# Designing a minibinder for a bacterial CPBP family intramembrane metalloprotease

Target sequence: MVIFTPIIEELLFRHLIIHELGKKLTYGLMYIVSIVGFTYFHCTDAVSPFEAGPYFIAAVVFVIGYHFSHRNLAVPIALHMITNLIAF

Starting minibinder: SEAEKEFLLSYLDEQEEAARRELARAERMANRVIDELYEFLLDVLGPDSPPNLKFAADWRRNAKSLIAAAVEAGEAGQAEYFRELRRIVRAN

Predicted starting complex, target first:
């Protein structure tokens, strides 16, 4: 489904990692952890390393949207849903 | 036609199963990421600090609870969506 998977993934990679852990550690480090984590874990079921590129690009776009919206979770969720709709 | 209804109902069954697998995969991924970041937090924050241990444990617990709640809501929403679609197909 296009709706609930993006919500779960953005809840994890933006809210739980960047917002919650960034308050305790550093936001800069957590941005990197979020992007790498998103890319890595989408590639654990990948059959080709070429699948990593689109996930990395998507993660960067979602983090940029999250950052410049002042950590508004709705922004990366919407971007993620749109990305999934375009891919299908 | 009855053949068209049978095809559509079979298609919806396949789509619901695919949606269930996607949601289950997202939950497994989220739980794996949470556990790995918990270990990362223990390493970075220092396991000898009681406030840091409490933060890491609280974060892990809250993260898993939030993901479980989102998955449960998603499962309920998907079940309602496919039930309604089957009702429409059967009625027409």
């Amino acid at each position: 489904m296009v709706i609930f998977t993006p919500i779960i993934e953005e809840l994890l990679f933006r809210h739980l990692i960047i917002h919650e852990l960034g308050k305790k550690l550093t936001y800069g480090l957590m941005y990197i952890v979020s992007i790498v984590g998103f890319t890595y874990f989408h590639c654990t079921d990948a059959v080709s390393p070429f699948e990593a590129g689109p996930y990395f690009i998507a993660a960067v776009v979602f983090v940029i949207g999250y950052h410049f919206s002042h950590r508004n979770l709705a922004v990366p969720i919407a971007l993620h849903m749109i990305t999934n709709l375009i891919a299908f | 036609s009855e053949a068209e209804k049978e095809f559509l109902l079979s298609y919806l069954d396949e789509q619901e199963e695919a949606a269930r697998r996607e949601l289950a995969r997202a939950e497994r991924m989220a739980n794996r990421v949470i556990d790995e970041l918990y270990e990362f937090l223990l390493d970075v924050l220092g396991p000898d600090s009681p406030p840091n241990l409490k933060f890491a444990a609280d974060w892990r617990r809250n993260a898993k609870s939030l993901i479980a709640a989102a998955v449960e809501a998603g499962e309920a929403g998907q079940a309602e969506y496919f039930r309604e679609l089957r009702r429409i197909v059967r009625a027409n």

All structures and outcomes here are computed predictions, and none has been tested by experiment.

## The first helix and position 59

Binder Ser10, in the first helix, has no lasting contact with the target. What happens on changing serine 10 to arginine?

Result: The mutant is predicted to bind about as well as the starting design, which remains the template for further changes. Arg10 makes no lasting contact either.

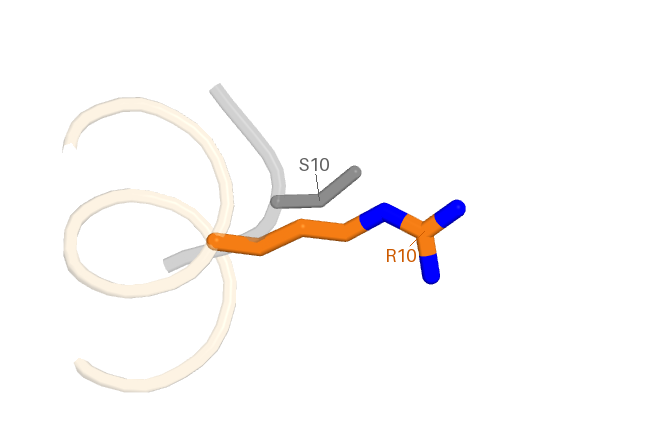
Serine 10 to arginine, with the old side chain gray and the new one orange; target residues, blue in close-ups, are too distant to appear. These views use one predicted model apiece and draw its polar contacts as dashes; the text counts only contacts that most of the models share.

Binder Ala19 grazes target Met1, while Trp59, in the second helix, rests on target Leu16 and Leu21 and hydrogen-bonds to the Leu16 backbone. What about alanine 19 to isoleucine with tryptophan 59 to tyrosine?

Result: Predicted binding is essentially unchanged, and the template stays. Ile19 packs against Met1, and Tyr59 preserves tryptophan's contacts, suggesting that a smaller aromatic ring can serve here.

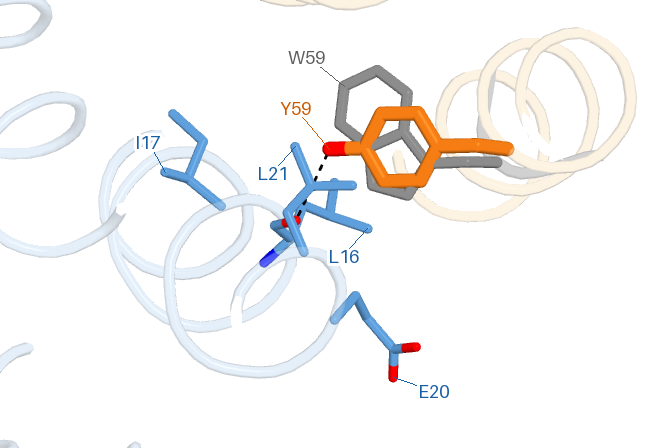
Tryptophan 59 to tyrosine, beside target Leu16, Ile17, Glu20 and Leu21.

## Around target Leu16

Binder Leu37 lies against target Ile17, and binder Ala63 against target Leu16. How does leucine 37 to alanine fare alongside alanine 63 to valine?

Result: This mutant is predicted to bind far worse, with no reliable placement on the target. Lost hydrophobic packing at 37 or crowding at 63 could be responsible.

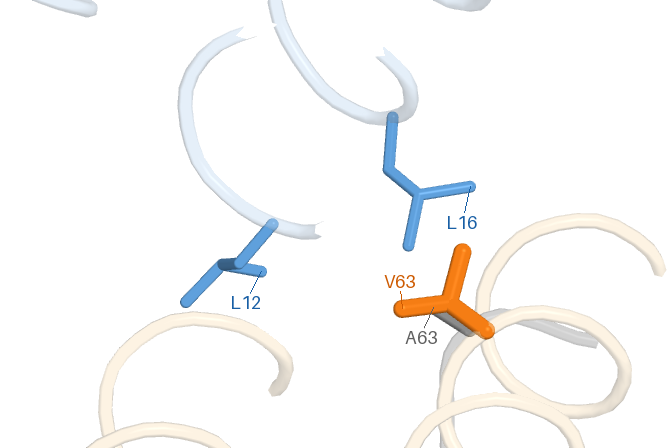
Alanine 63 to valine, near target Leu12 and Leu16.

Binder Arg25 has no consistent target partner. What if arginine 25 to phenylalanine accompanies alanine 63 to glutamine, beside target Leu16?

Result: The pair underperforms badly in silico, and its binding position is uncertain. Glutamine may be too large or polar beside the leucine, though Phe25 could contribute.

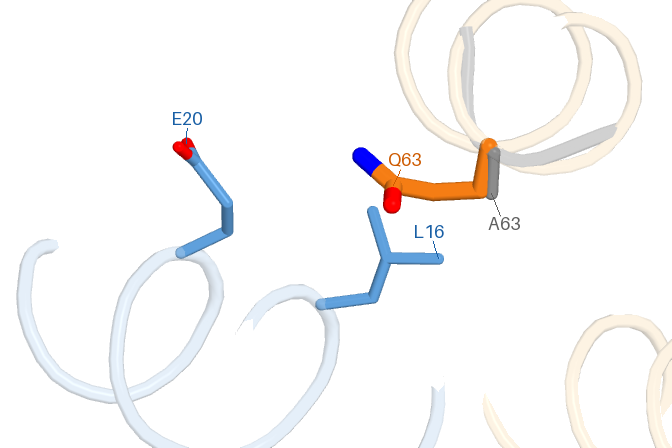
Alanine 63 to glutamine, with the mutant overlaid on the template's pose near target Leu16 and Glu20.

Methionine is flexible and hydrophobic. What does alanine 63 to methionine do by itself at that same Leu16 contact?

Result: It is predicted to diminish binding sharply, again without a dependable pose. Every mutant with a larger residue at 63 suffers, so the helix probably sits too close to the target for much more than a methyl group.

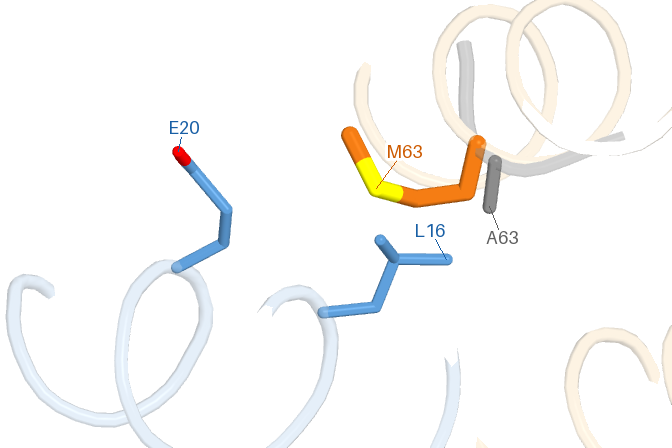
Alanine 63 to methionine, next to target Leu16 and Glu20.

## Around target Leu21, Leu25 and Phe41

Binder Met29 contacts target Glu9 and Phe41, and binder Phe55 lies across target Leu21 and Lys24. What follows from methionine 29 to isoleucine plus phenylalanine 55 to leucine?

Result: The mutant is predicted to bind worse and cannot be placed confidently. Both replacements remain hydrophobic but have less reach, so either might fit its site less well.

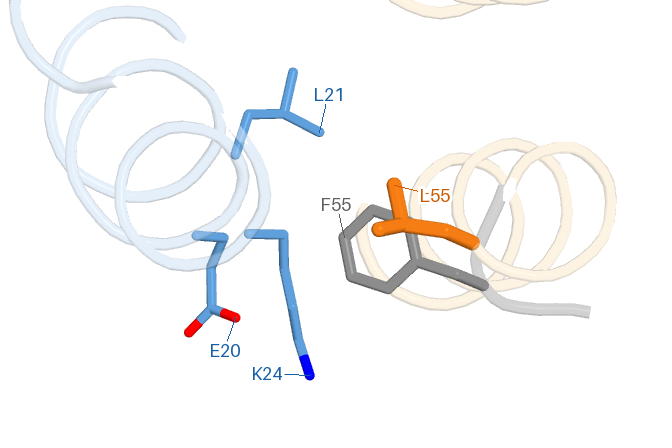
Phenylalanine 55 to leucine, near target Glu20, Leu21 and Lys24.

Binder Phe40 only brushes target Leu25 and Met30. Does phenylalanine 40 to isoleucine make a difference?

Result: It performs comparably in silico and is not retained. Ile40 has no persistent target contact, so the ring apparently contributes little in this template.

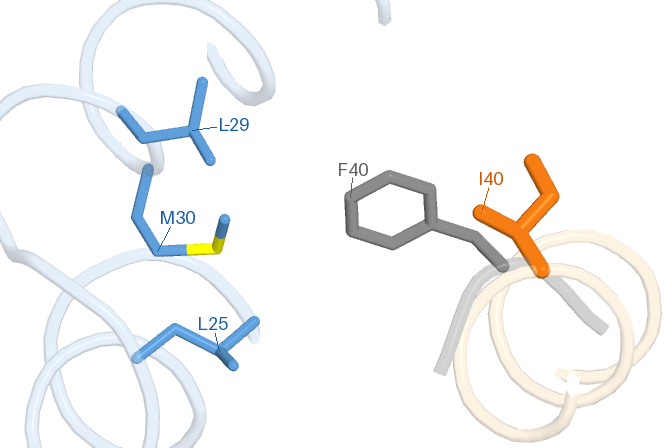
Phenylalanine 40 to isoleucine, near target Leu25, Leu29 and Met30.

Binder Ala19 and Glu36 lightly touch target Met1 and Phe41, respectively. What comes of alanine 19 to tyrosine with glutamate 36 to phenylalanine?

Result: Predicted binding holds level, leaving the template in place. Tyr19 settles against Met1, but Phe36 finds no regular partner and binder Gln78 loses target Phe4. The gain and losses may cancel.

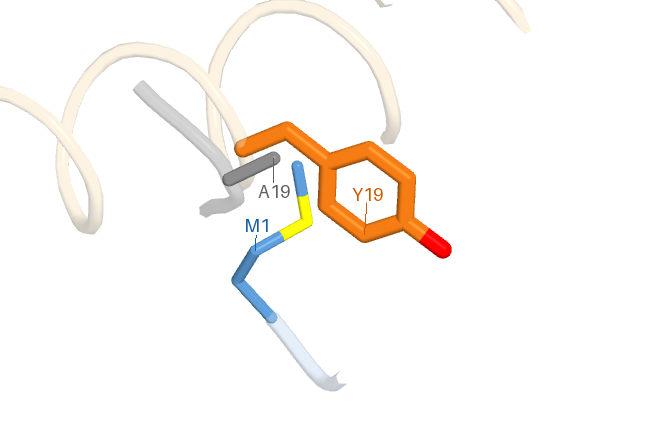
Alanine 19 to tyrosine, beside target Met1.

Binder Glu36 skims target Phe41, and Trp59 has its packing on target Leu16 and Leu21 and its backbone hydrogen bond. How about glutamate 36 to leucine with tryptophan 59 to phenylalanine?

Result: This mutant is predicted to bind better and becomes the template. Leu36 still only skims Phe41, while Phe59 keeps both leucines without the hydrogen bond. Binder Leu37 now reaches target Leu21, and binder Phe40 packs against target Leu25. The hydrophobic surfaces may nest more closely, though neither change can be credited alone.

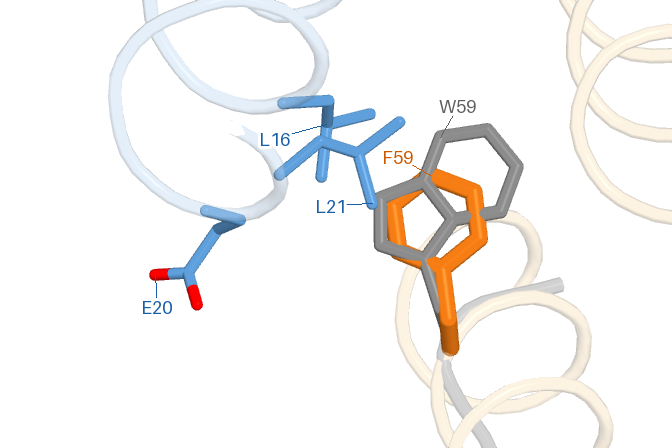
Tryptophan 59 to phenylalanine, by target Leu16, Glu20 and Leu21.

Binder Leu45 sits against target Lys24 and Leu25. What is the effect of leucine 45 to glutamine?

Result: The change is predicted to diminish binding. Gln45 merely grazes Lys24, and binder Phe40 loses its packing on Leu25. A polar amide probably cannot replace leucine against Leu25 and the hydrocarbon stem of the lysine.

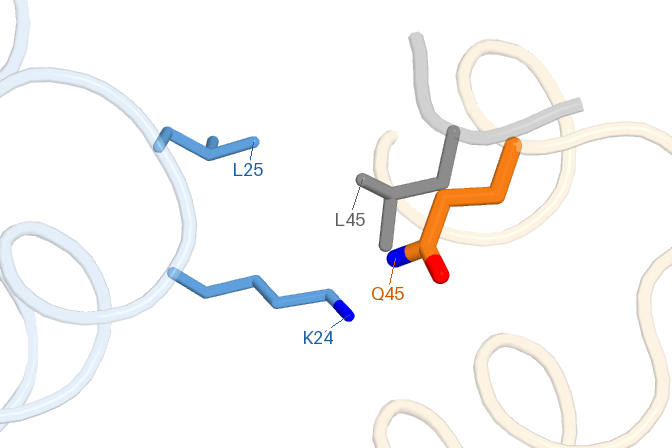
Leucine 45 to glutamine, beside target Lys24 and Leu25.

## The patches at target Phe4 and Leu21

In this template, binder Leu23 contacts target Phe4, and Phe55 covers target Leu21 and Lys24. What about leucine 23 to phenylalanine with phenylalanine 55 to isoleucine?

Result: The mutant is predicted to bind much worse, with no trustworthy pose. Extra bulk at 23 or the missing ring at 55 might explain it.

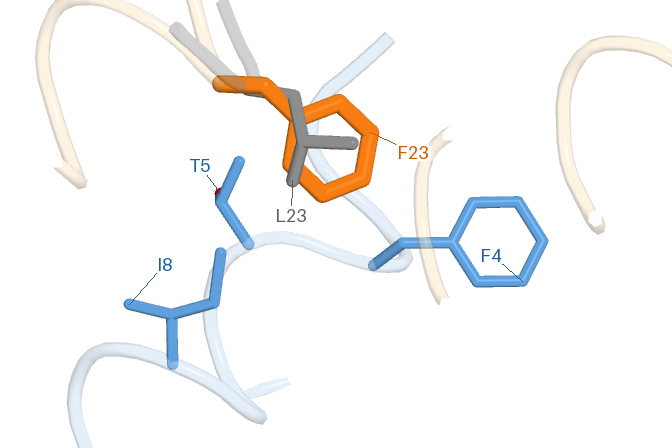
Leucine 23 to phenylalanine, near target Phe4, Thr5 and Ile8.

Binder Gly74, in the second helix, scarcely touches target Phe4. What does glycine 74 to valine do?

Result: It outperforms the template in silico and takes its place. Val74 packs against target Phe4 and Ile7, probably filling space that glycine leaves empty. Binder Ala26, Ile67 and Tyr81 gain contacts with target Thr5, Leu11 and Phe4, respectively, although Tyr81 leaves target Met1 and binder Asn52 loses its hydrogen bond to target Lys24.

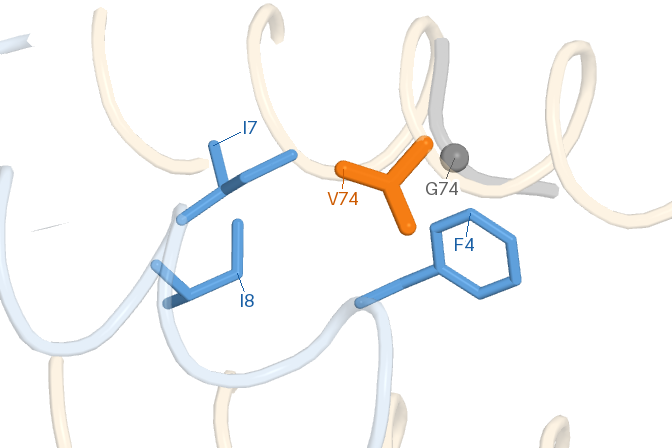
Glycine 74 to valine, by target Phe4, Ile7 and Ile8.

Binder Phe59 rests on target Leu16 and Leu21, while Phe82 just brushes target Met1. How does phenylalanine 59 to arginine fare with phenylalanine 82 to methionine?

Result: The pair is predicted to diminish binding severely, leaving the pose in doubt. A charge against the leucines is the likelier cause, although Met82 is not tested separately.

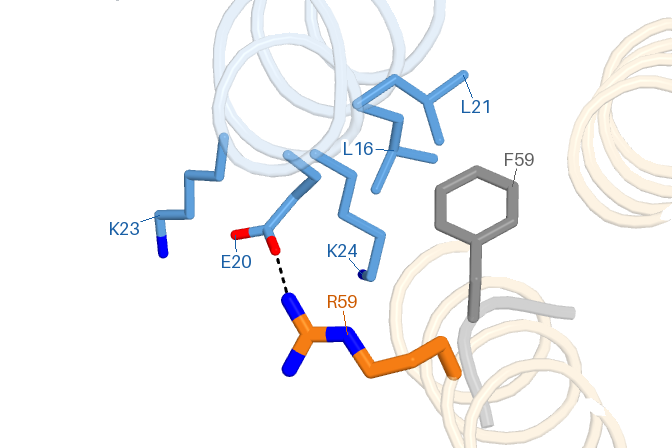
Phenylalanine 59 to arginine, near target Leu16, Glu20, Leu21 and Lys24.

Binder Ala30 lightly touches target Ile8 and Leu12, and Phe55 spans target Leu21 and Lys24. What happens with alanine 30 to glycine and phenylalanine 55 to valine?

Result: The mutant underperforms by a wide margin in silico. Gly30 grazes only Leu12, and Val55 keeps only Lys24. Binder Leu45 loses target Lys24 and Leu25, and Phe59 loses target Leu16, which binder Ile34 now touches. Glycine may loosen the helix, but every mutant with a smaller residue at 55 falls behind, suggesting that the ring matters even though it is never changed alone.

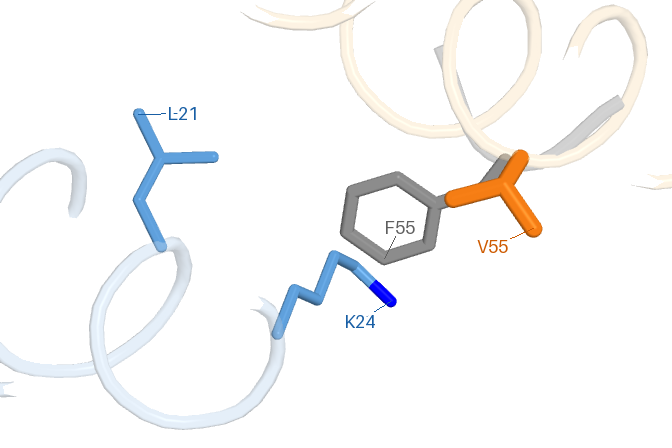
Phenylalanine 55 to valine, beside target Leu21 and Lys24.

## The binder's ends and the target's N-terminal segment

Neither binder Glu2 nor Ala79 makes a sustained target contact. What about glutamate 2 to proline together with alanine 79 to proline?

Result: The changes are predicted to boost binding, and this mutant becomes the template. Neither proline holds a target contact; binder Tyr81 gains target Ile3, while Val74 loses target Ile7. Proline restricts the backbone and might adjust the helices, but the contacts do not explain the gain.

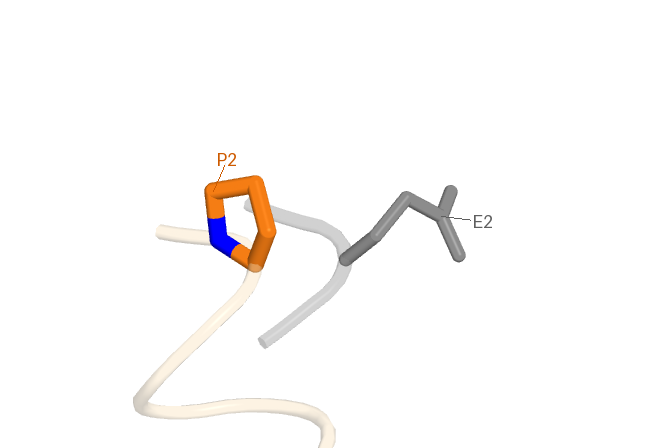
Glutamate 2 to proline, with the earlier binder overlaid on the new pose and no target residue near enough to draw.

Binder Val74 now packs against target Phe4. What follows from valine 74 to tryptophan?

Result: This mutant is predicted to bind far worse. Trp74 reaches target Met1, Ile3 and Phe4, but binder Gln15 and Glu22 lose target Met1 and Val2, and binder Leu23 shifts from target Ile8 to Phe4. The large ring seems to displace the target's N-terminal segment from a space that valine fills comfortably.

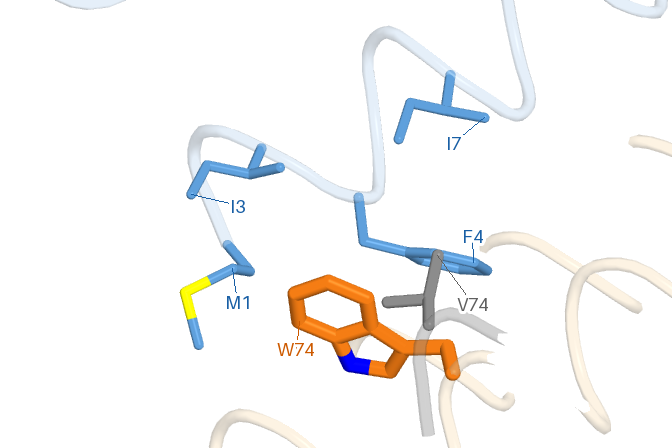
Valine 74 to tryptophan, by target Met1, Ile3, Phe4 and Ile7.

Binder Gln78 also lies against target Phe4. Does glutamine 78 to glutamate matter?

Result: Predicted binding is about the same, so the template stands. Glu78 keeps the contact, which probably depends more on the shared side-chain shape than on charge.

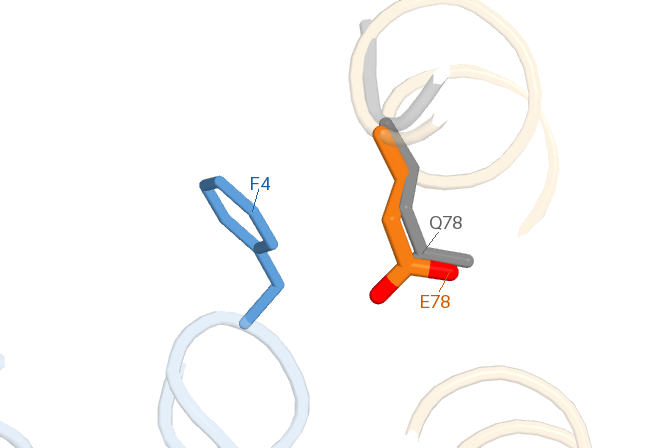
Glutamine 78 to glutamate, beside target Phe4.

## The whole interface

The best design carries Pro2, Leu36, Phe59, Val74 and Pro79. It is predicted to bind far better than the starting design, with a confidently modelled interface.

Final sequence: SPAEKEFLLSYLDEQEEAARRELARAERMANRVIDLLYEFLLDVLGPDSPPNLKFAADFRRNAKSLIAAAVEAVEAGQPEYFRELRRIVRAN

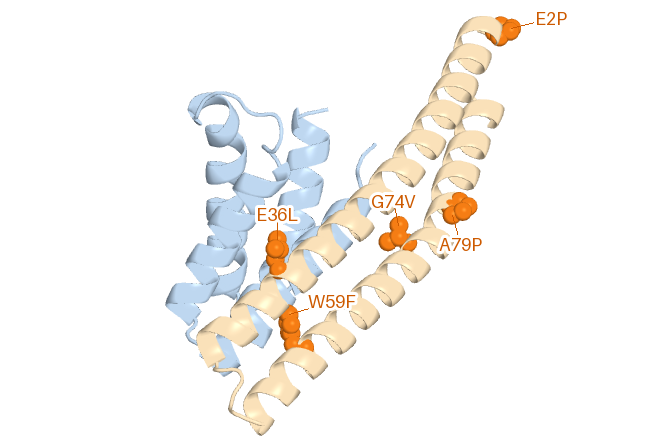
The final complex, with the target pale blue, the binder pale orange and side chains that differ from the start as orange spheres.

The predictions favor a closely fitted, mostly hydrophobic face built from both binder helices. Binder Leu37, Phe40, Leu41, Val44 and Leu45 cover the target's Ile17 to Leu25 stretch, with Phe55 against target Leu21 and Lys24 and Phe59 against Leu16 and Leu21. Position 59 appears to need an aromatic ring but no hydrogen bond. Binder Met29 and Val33 meet target Phe41, Leu66 and Ile67 meet target Leu16, and Val74, Gln78 and Tyr81 gather around target Phe4.

Size matters alongside chemistry: the predictions favor tiny alanine at binder position 63, compact valine at 74, hydrophobic leucine at 45 and, less certainly, a ring at 55. They disfavor enlarging 63, putting a bulky ring at 74, making 45 polar and, probably, placing a charge at 59.